# Substitutions at the interface of a nanobody with a Lentilactobacillus acetyltransferase

The target was an acetyltransferase from Lentilactobacillus, with the sequence: MIIYSATAKISSKQLANLIAHSKSQRPTNDLGRLTRMIRNANLLYSAWDDDRLVGVVRGFSDEATCCYLSELVVRDDYPQLEISRKLINKIHRELGSGISLVSAVIPDSLATDEKMGFEQIDSGFQLPREY

The starting binder was a nanobody, numbered sequentially along its chain: QVQLVESGGGLVQPGGSLRLSCAASGFTFGKSAMGWYRQAPGKQRELVARFGPYGYTKYADSVKGRFTISGDNAKNTVYLQMNSLKPEDTAVYYCNALVWKPGEDGTDEDYWGQGTQVTVSS

Folding the sequences together gives this model.
Amino acid sequence: MIIYSATAKISSKQLANLIAHSKSQRPTNDLGRLTRMIRNANLLYSAWDDDRLVGVVRGFSDEATCCYLSELVVRDDYPQLEISRKLINKIHRELGSGISLVSAVIPDSLATDEKMGFEQIDSGFQLPREY
Amino acid sequence: QVQLVESGGGLVQPGGSLRLSCAASGFTFGKSAMGWYRQAPGKQRELVARFGPYGYTKYADSVKGRFTISGDNAKNTVYLQMNSLKPEDTAVYYCNALVWKPGEDGTDEDYWGQGTQVTVSS
């Protein structure tokens, strides 16, 4: 049974193990960077199979107008669409319908799911990481 | 000691079928993901099918509808039923186990079999 939590503590090693067994391309060799990612997000939901971390959604919100979802990661050996949908729905329910969710990390299969209600936007720009 | 032993490979004509078996020992079967990977000459090893916790399955797009993965907990064995075989399915097929090592900072560890050759040729 998958348990979803807003309050469970996540270690950088647990996050590294999750990322390493997902489709995410994020390097996991810098545990300090992973720690800062966990610590500095003001929105974080996790999915657990007993003591195994199987999914994370992480983001930033002003809690008034918008939320940027910076990471959505689910293990490859679990039902990715179902877990991803539940993680996003938990954040959306917490923030309320007056806040828009913006992301560049939502997989196409979820972004085009009519039940989710995402609309594609065309006006995004990124300065990419150099390292 | 984790051990994975594959069997069932061989030579088959296009359109034929094979069933691969992987006998597993040395770990708790129910928390581990098991699967099949393949590697053709000059190519990278790629996922073919995986059988995860709670019976969730995943297949490479190139084999969907033709291959079926299944498990038998009583025999600690995972099977790959391969139907409608094509010459591009020719590869060494490796059994893989992703074994959960529980604890405060639990982790997953990969284990591999020695491989079994599948050749699809006229």

The structures and binding effects described here were predicted computationally, and none is an experimental observation.

## CDR1 and the CDR3 contact with target His21

Histidine in place of binder Lys31 would probably have compromised binding severely. In the starting design, this CDR1 lysine formed a salt bridge with target Asp50 and a backbone hydrogen bond to target Arg52, whereas the variant could not be placed reliably on the target. Histidine is shorter and mostly uncharged at neutral pH, so it was presumably a poor partner for the aspartate.

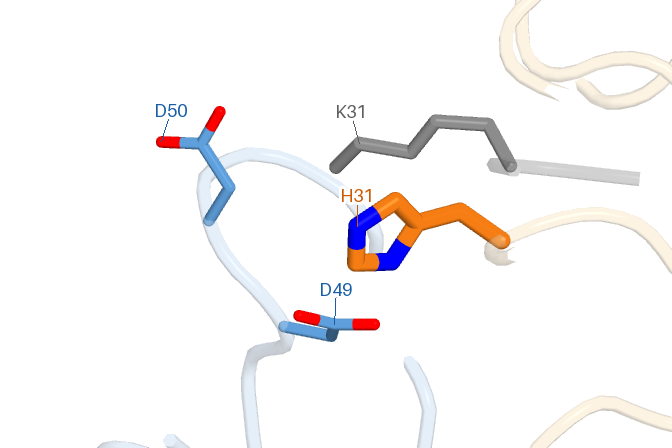
Histidine (orange) in place of binder Lys31 (gray), with target Asp49 and Asp50 (blue). Only one of the repeated predictions is pictured each time, with dashes for its possible hydrogen bonds; only those that persist from model to model count as bonds in the text.

The sequence containing aspartate in place of binder Leu98 was predicted to bind far more loosely than the parent sequence, meaning the best design up to that point. The CDR3 leucine had rested against target His21, and no dependable binding mode emerged with aspartate. A carboxylate here may have been repelled by nearby target Asp77, besides offering the histidine less surface.

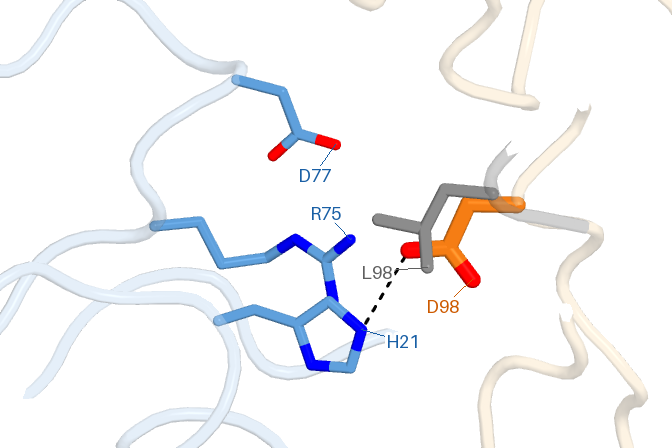
Aspartate in place of binder Leu98, with target His21, Arg75 and Asp77.

## Along the CDR3 and CDR2 loops

Leucine in place of binder Glu104 was judged inconsequential for predicted binding. The glutamate only grazed target Gln14, and leucine found no consistent partner, although binder Lys31 gained packing against target Asp50. Position 104 appeared too peripheral for its charge to matter, and glutamate was retained.

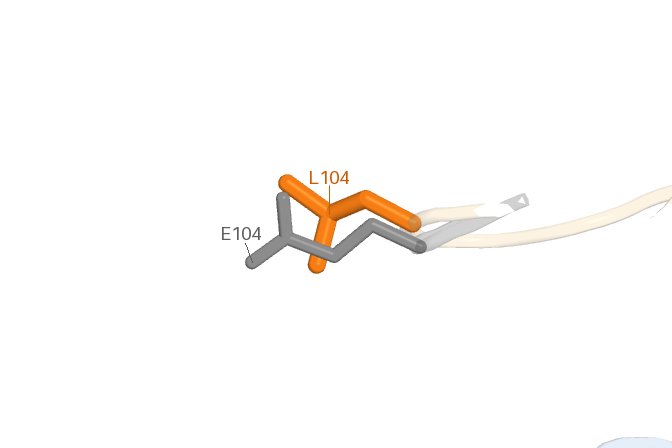
Leucine in place of binder Glu104, with no target residue near enough to be drawn.

The computed effect of phenylalanine in place of binder Tyr56 was neutral. This CDR2 tyrosine lay against target Pro79, while phenylalanine touched target Asp77 and Tyr78 as well. The hydroxyl therefore seemed dispensable, but the wider contact brought no evident benefit, and the substitution was not kept.

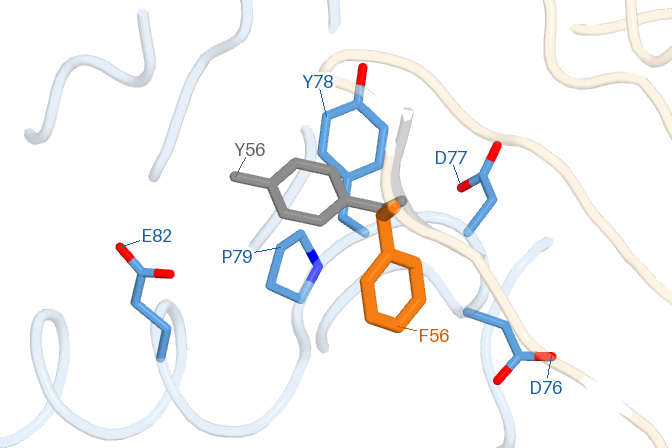
Phenylalanine in place of binder Tyr56, with target Asp77, Tyr78 and Pro79 among its neighbours.

When leucine in place of binder Asp108 was compared with the parent sequence, the predicted advantage lay heavily with the parent. The aspartate formed salt bridges with target Arg52 and Arg75, packed against target His21, and made both backbone and side-chain hydrogen bonds with target Asn17. The variant yielded no convincing complex, probably because a hydrocarbon side chain can neither balance the arginines nor accept hydrogen bonds.

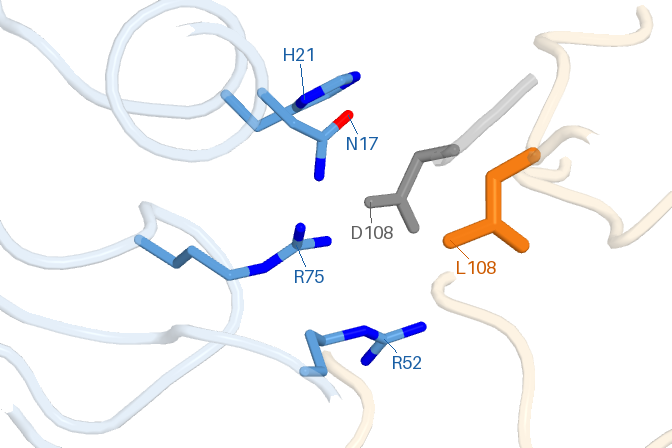
Leucine in place of binder Asp108, overlaid on the earlier design's pose, with target Asn17, His21, Arg52 and Arg75.

Had threonine been adopted in place of binder Asp108, binding would probably have suffered greatly. Again, no reliable arrangement of the two proteins was found. Threonine can form hydrogen bonds but carries no charge, which suggested that polarity alone could not replace the salt bridges to the target's arginines.

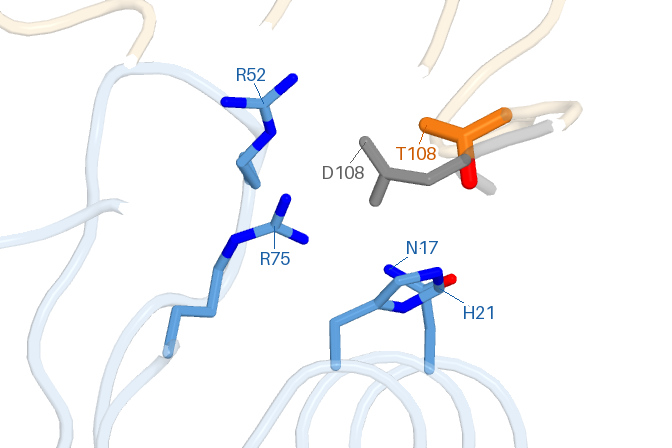
Threonine in place of binder Asp108, overlaid on the earlier design's pose, with target Asn17, His21, Arg52 and Arg75.

The sequence containing histidine in place of binder Glu104 was modelled as binding about as tightly as the parent sequence, which was retained. Like leucine, histidine gave up the glancing contact with target Gln14 and established nothing lasting. The similar results with acidic, aliphatic and aromatic residues implied that this side chain contributed little.

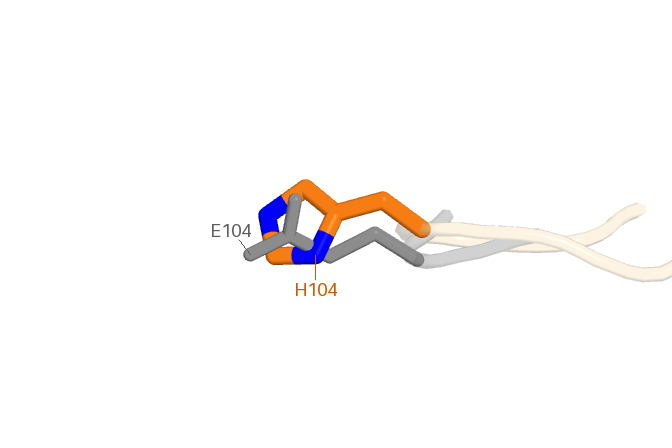
Histidine in place of binder Glu104, with no target residue near enough to be drawn.

Asparagine in place of binder Lys58 was assessed as beneficial for predicted binding, and this variant became the parent sequence. The CDR2 lysine had formed a salt bridge with target Asp76 but also sat close to the positive charge of target Lys23. Asparagine only brushed Asp76. Relief from repulsion may thus have outweighed the lost salt bridge, illustrating why a charged residue must be judged against all its neighbours.

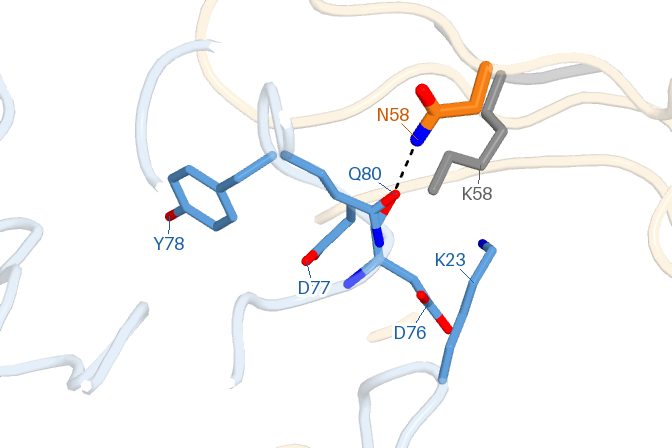
Asparagine in place of binder Lys58, with target Lys23, Asp76, Asp77, Tyr78 and Gln80.

The modelled effect of proline in place of binder Asp108 was strongly unfavorable, and the variant had no trustworthy bound orientation. Proline removed the carboxylate that paired with target Arg52 and Arg75. Because it also restricts the backbone and lacks an amide hydrogen, it may have disturbed the main-chain hydrogen bond to target Asn17.

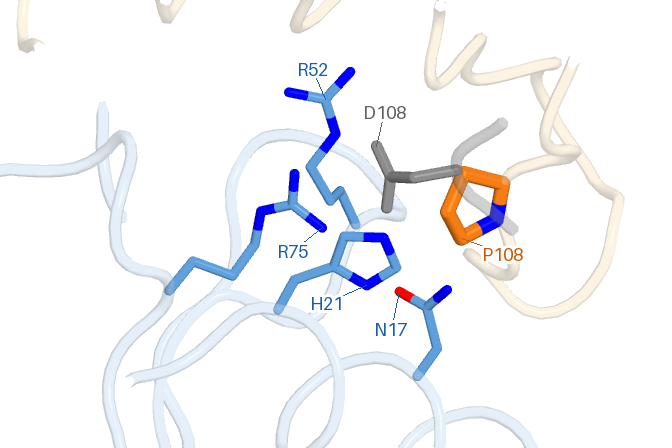
Proline in place of binder Asp108, with target Asn17, His21, Arg52 and Arg75.

## Around the target loop from Arg75 to Pro79

Set against the parent sequence, serine in place of binder Ala33 held the predicted advantage and was carried forward. The CDR1 alanine had simply packed against target Asp77, whereas serine preserved that contact and added a hydrogen bond to the same residue. The gain plausibly came from giving the carboxylate a donor with very little extra bulk.

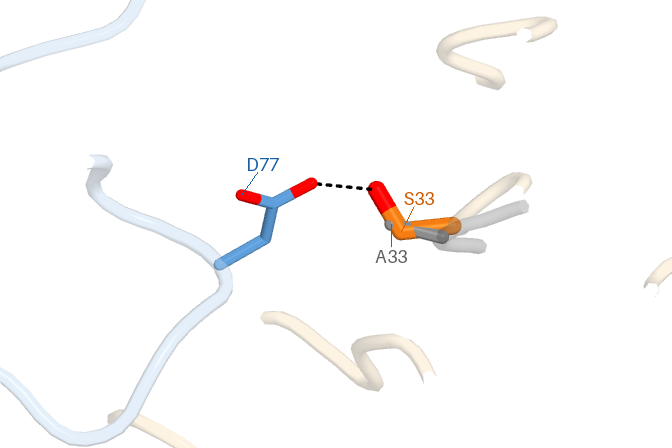
Serine in place of binder Ala33, with target Asp77.

With serine in place of binder Asp108, binding would probably have been badly impaired. The variant could not be positioned with any certainty. As with threonine, a short neutral hydroxyl seemed unable to stand in for a carboxylate shared between target Arg52 and Arg75.

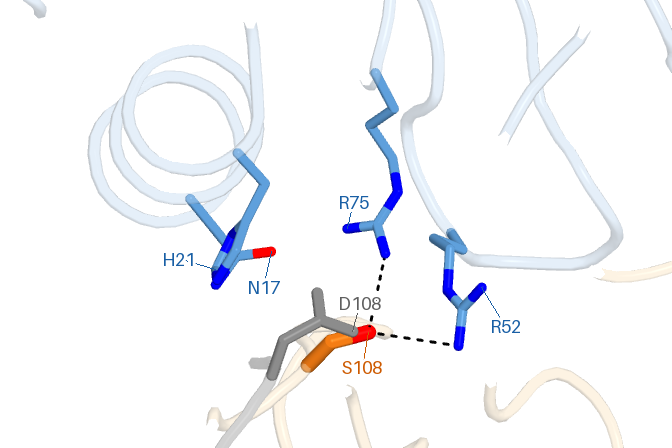
Serine in place of binder Asp108, with target Asn17, His21, Arg52 and Arg75.

The sequence containing phenylalanine in place of binder Tyr54 was expected to bind more loosely and was set aside. In the parent sequence, this CDR2 tyrosine packed against target Asp49 and hydrogen-bonded to it. Phenylalanine lost the bond while packing against target Asp49 and Tyr78. One possible cost was that a wholly nonpolar ring now lay against the carboxylate.

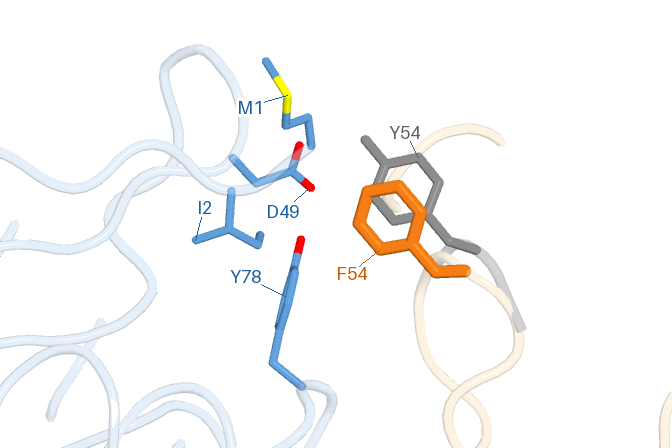
Phenylalanine in place of binder Tyr54, with target Met1, Ile2, Asp49 and Tyr78.

For arginine in place of binder Leu98, the computed verdict was beneficial, and Arg98 joined Ser33 and Asn58 in the parent sequence. Arginine preserved the leucine's packing against target His21 and added salt bridges with target Asp76 and Asp77. It also approached the like charge of target Arg75, but attraction to the aspartates apparently prevailed.

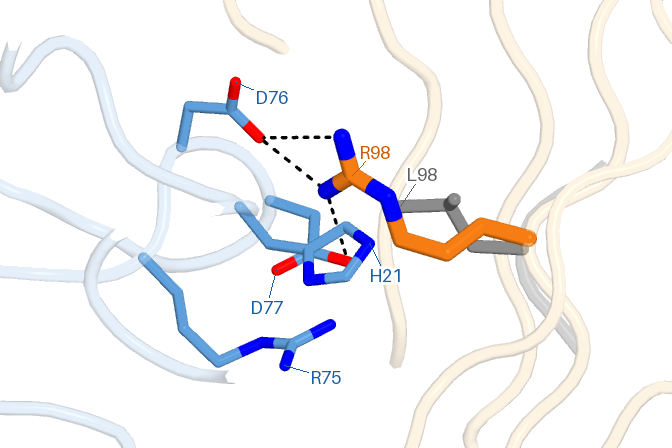
Arginine in place of binder Leu98, with target His21, Arg75, Asp76 and Asp77.

Asparagine in place of binder Tyr54 had a neutral predicted effect and was not adopted. Both the hydrogen bond and the packing with target Asp49 disappeared, and asparagine made no persistent contact, while binder Tyr56 gained packing against target Asp77. Loss of the hydrogen bond alone therefore could not explain the phenylalanine result. Leaving Asp49 open to water may have cost less than covering it with a nonpolar ring.

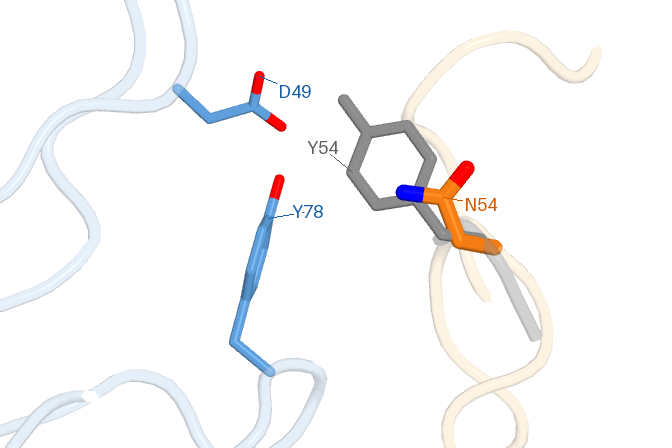
Asparagine in place of binder Tyr54, with target Asp49 and Tyr78.

Glutamate in place of binder Arg98 left the parent sequence far ahead in modelled binding. Glutamate still lay against target His21 and formed a salt bridge with target Arg75, but it forfeited the bridges to target Asp76 and Asp77 and brought a negative charge close to the latter. A backbone hydrogen bond from binder Gly103 to target Asp51 was also lost. Together with the earlier aspartate variant, this suggested that the target's acidic residues set the charge preference at position 98.

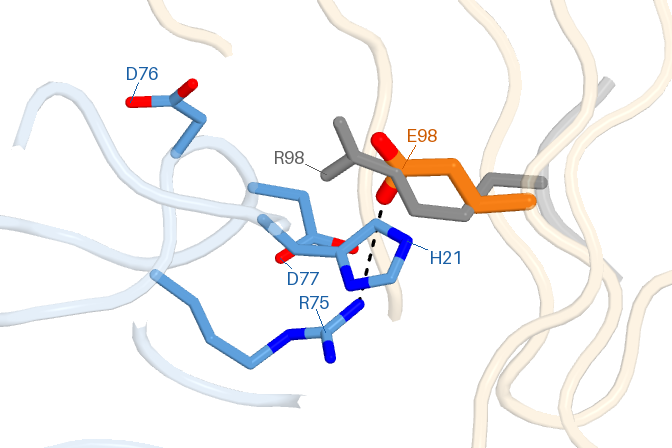
Glutamate in place of binder Arg98, with target His21, Arg75, Asp76 and Asp77.

## CDR3 beside the target helix bearing Lys13 and Asn17

Tyrosine in place of binder Asp108 would probably have weakened binding greatly. It kept the backbone hydrogen bond to target Asn17, hydrogen-bonded to target Arg52 and packed against both Arg52 and Arg75, but the salt bridges were gone. Elsewhere, binder Tyr54, Tyr56 and Thr107 gained packing, while binder Lys31 lost its packing against target Asp49 and its backbone bond to Arg52, and binder Pro53 lost contact with target Asp77. The added packing seemingly could not compensate for the missing charge and these disturbances.

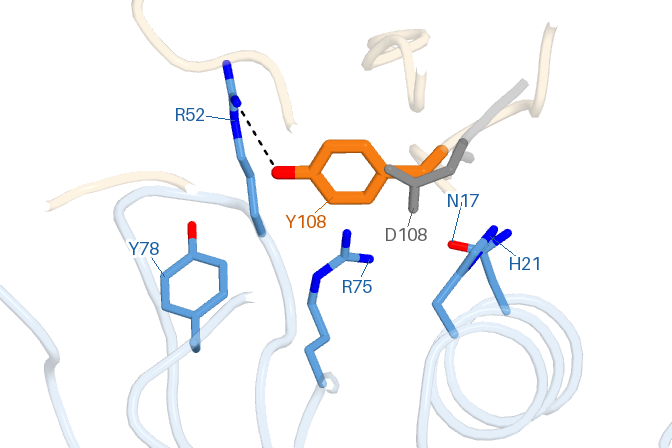
Tyrosine in place of binder Asp108, with target Asn17, His21, Arg52, Arg75 and Tyr78.

The sequence containing tyrosine in place of binder Asp105 bound with essentially unchanged tightness in the predictions and was not carried forward. Aspartate had hydrogen-bonded to target Ser11 and touched target Lys13, whereas the ring lay across target Ser11, Lys13 and Gln14. Binder Lys31 gained a salt bridge with target Asp51 but lost packing against target Asp49, and binder Gly103 lost its backbone bond to Asp51. These exchanges may have roughly cancelled.

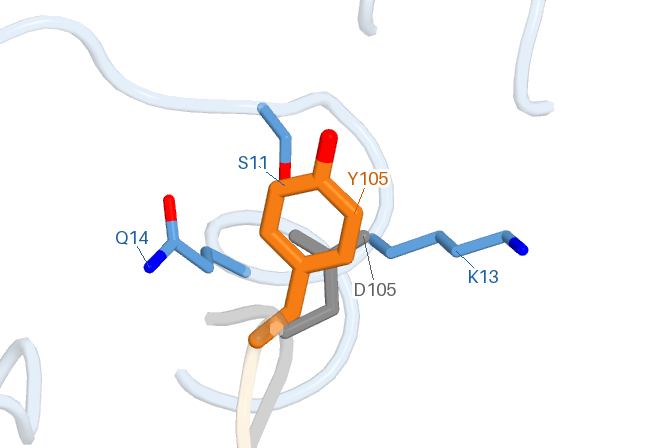
Tyrosine in place of binder Asp105, with target Ser11, Lys13 and Gln14.

Glutamine in place of binder Asp108 was judged detrimental to predicted binding. The neutral amide sustained none of the aspartate's contacts with target Asn17, His21, Arg52 or Arg75. Binder Asp105 exchanged its contacts with target Ser11 and Lys13 for a hydrogen bond to target Gln14, binder Glu109 hydrogen-bonded to Asn17, and binder Tyr56 gained packing against target Asp77. This rearrangement may have made the penalty smaller than for the other substitutions at position 108, although the contacts did not settle the question.

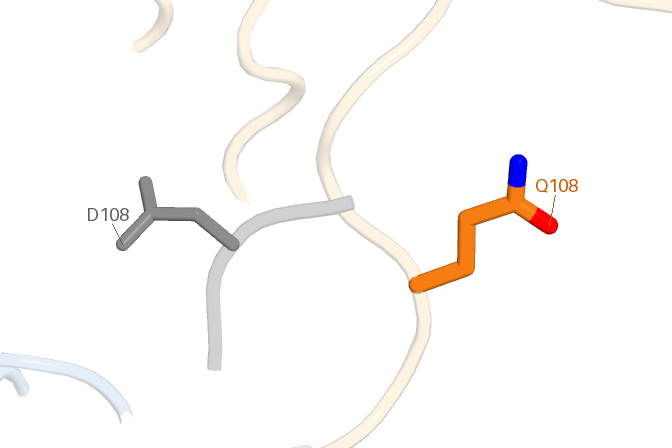
Glutamine in place of binder Asp108, with the earlier binder overlaid on the new pose and no target residue near enough to be drawn.

## The interface as a whole

The best design overall combined Ser33, Asn58 and Arg98 in the sequence: QVQLVESGGGLVQPGGSLRLSCAASGFTFGKSSMGWYRQAPGKQRELVARFGPYGYTNYADSVKGRFTISGDNAKNTVYLQMNSLKPEDTAVYYCNARVWKPGEDGTDEDYWGQGTQVTVSS

It was predicted to bind far better than the starting design, and its interface was modelled with moderate confidence. All three retained substitutions faced the target loop containing Asp76 and Asp77. In this complex, binder Asn58 hydrogen-bonded to the backbone of target Asp76 and Tyr78, and binder Arg50 formed a salt bridge with Asp76.

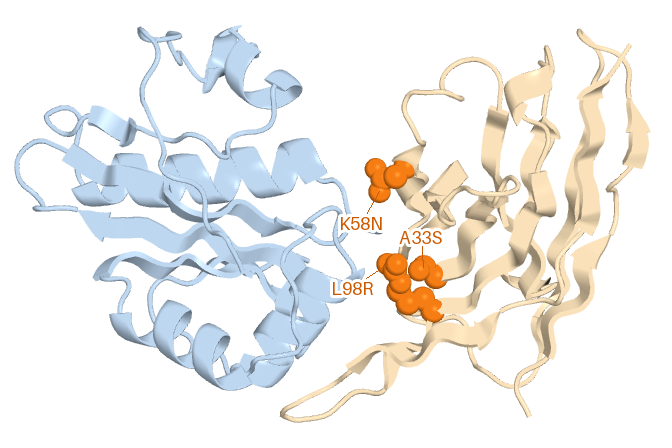
The final complex, with the target in pale blue, the binder in pale orange and the side chains that differ from the start as orange spheres.

Overall, the predictions favored a binder whose charges matched each local patch of the target. They favored aspartate at binder position 108, facing target Arg52 and Arg75, over every replacement tried, all of which were uncharged, and lysine over histidine at position 31 beside target Asp49 and Asp50. Around target Asp76 and Asp77, they favored a long, positive side chain at binder position 98, a small hydrogen-bond donor at 33 and a neutral amide at 58. Binder positions 56, 104 and 105 tolerated the substitutions tested without gaining from them. The predictions argued against removing the charge at binder position 108 or 31, placing an acid at 98, keeping lysine at 58 near target Lys23, or presenting a nonpolar ring to target Asp49 from position 54.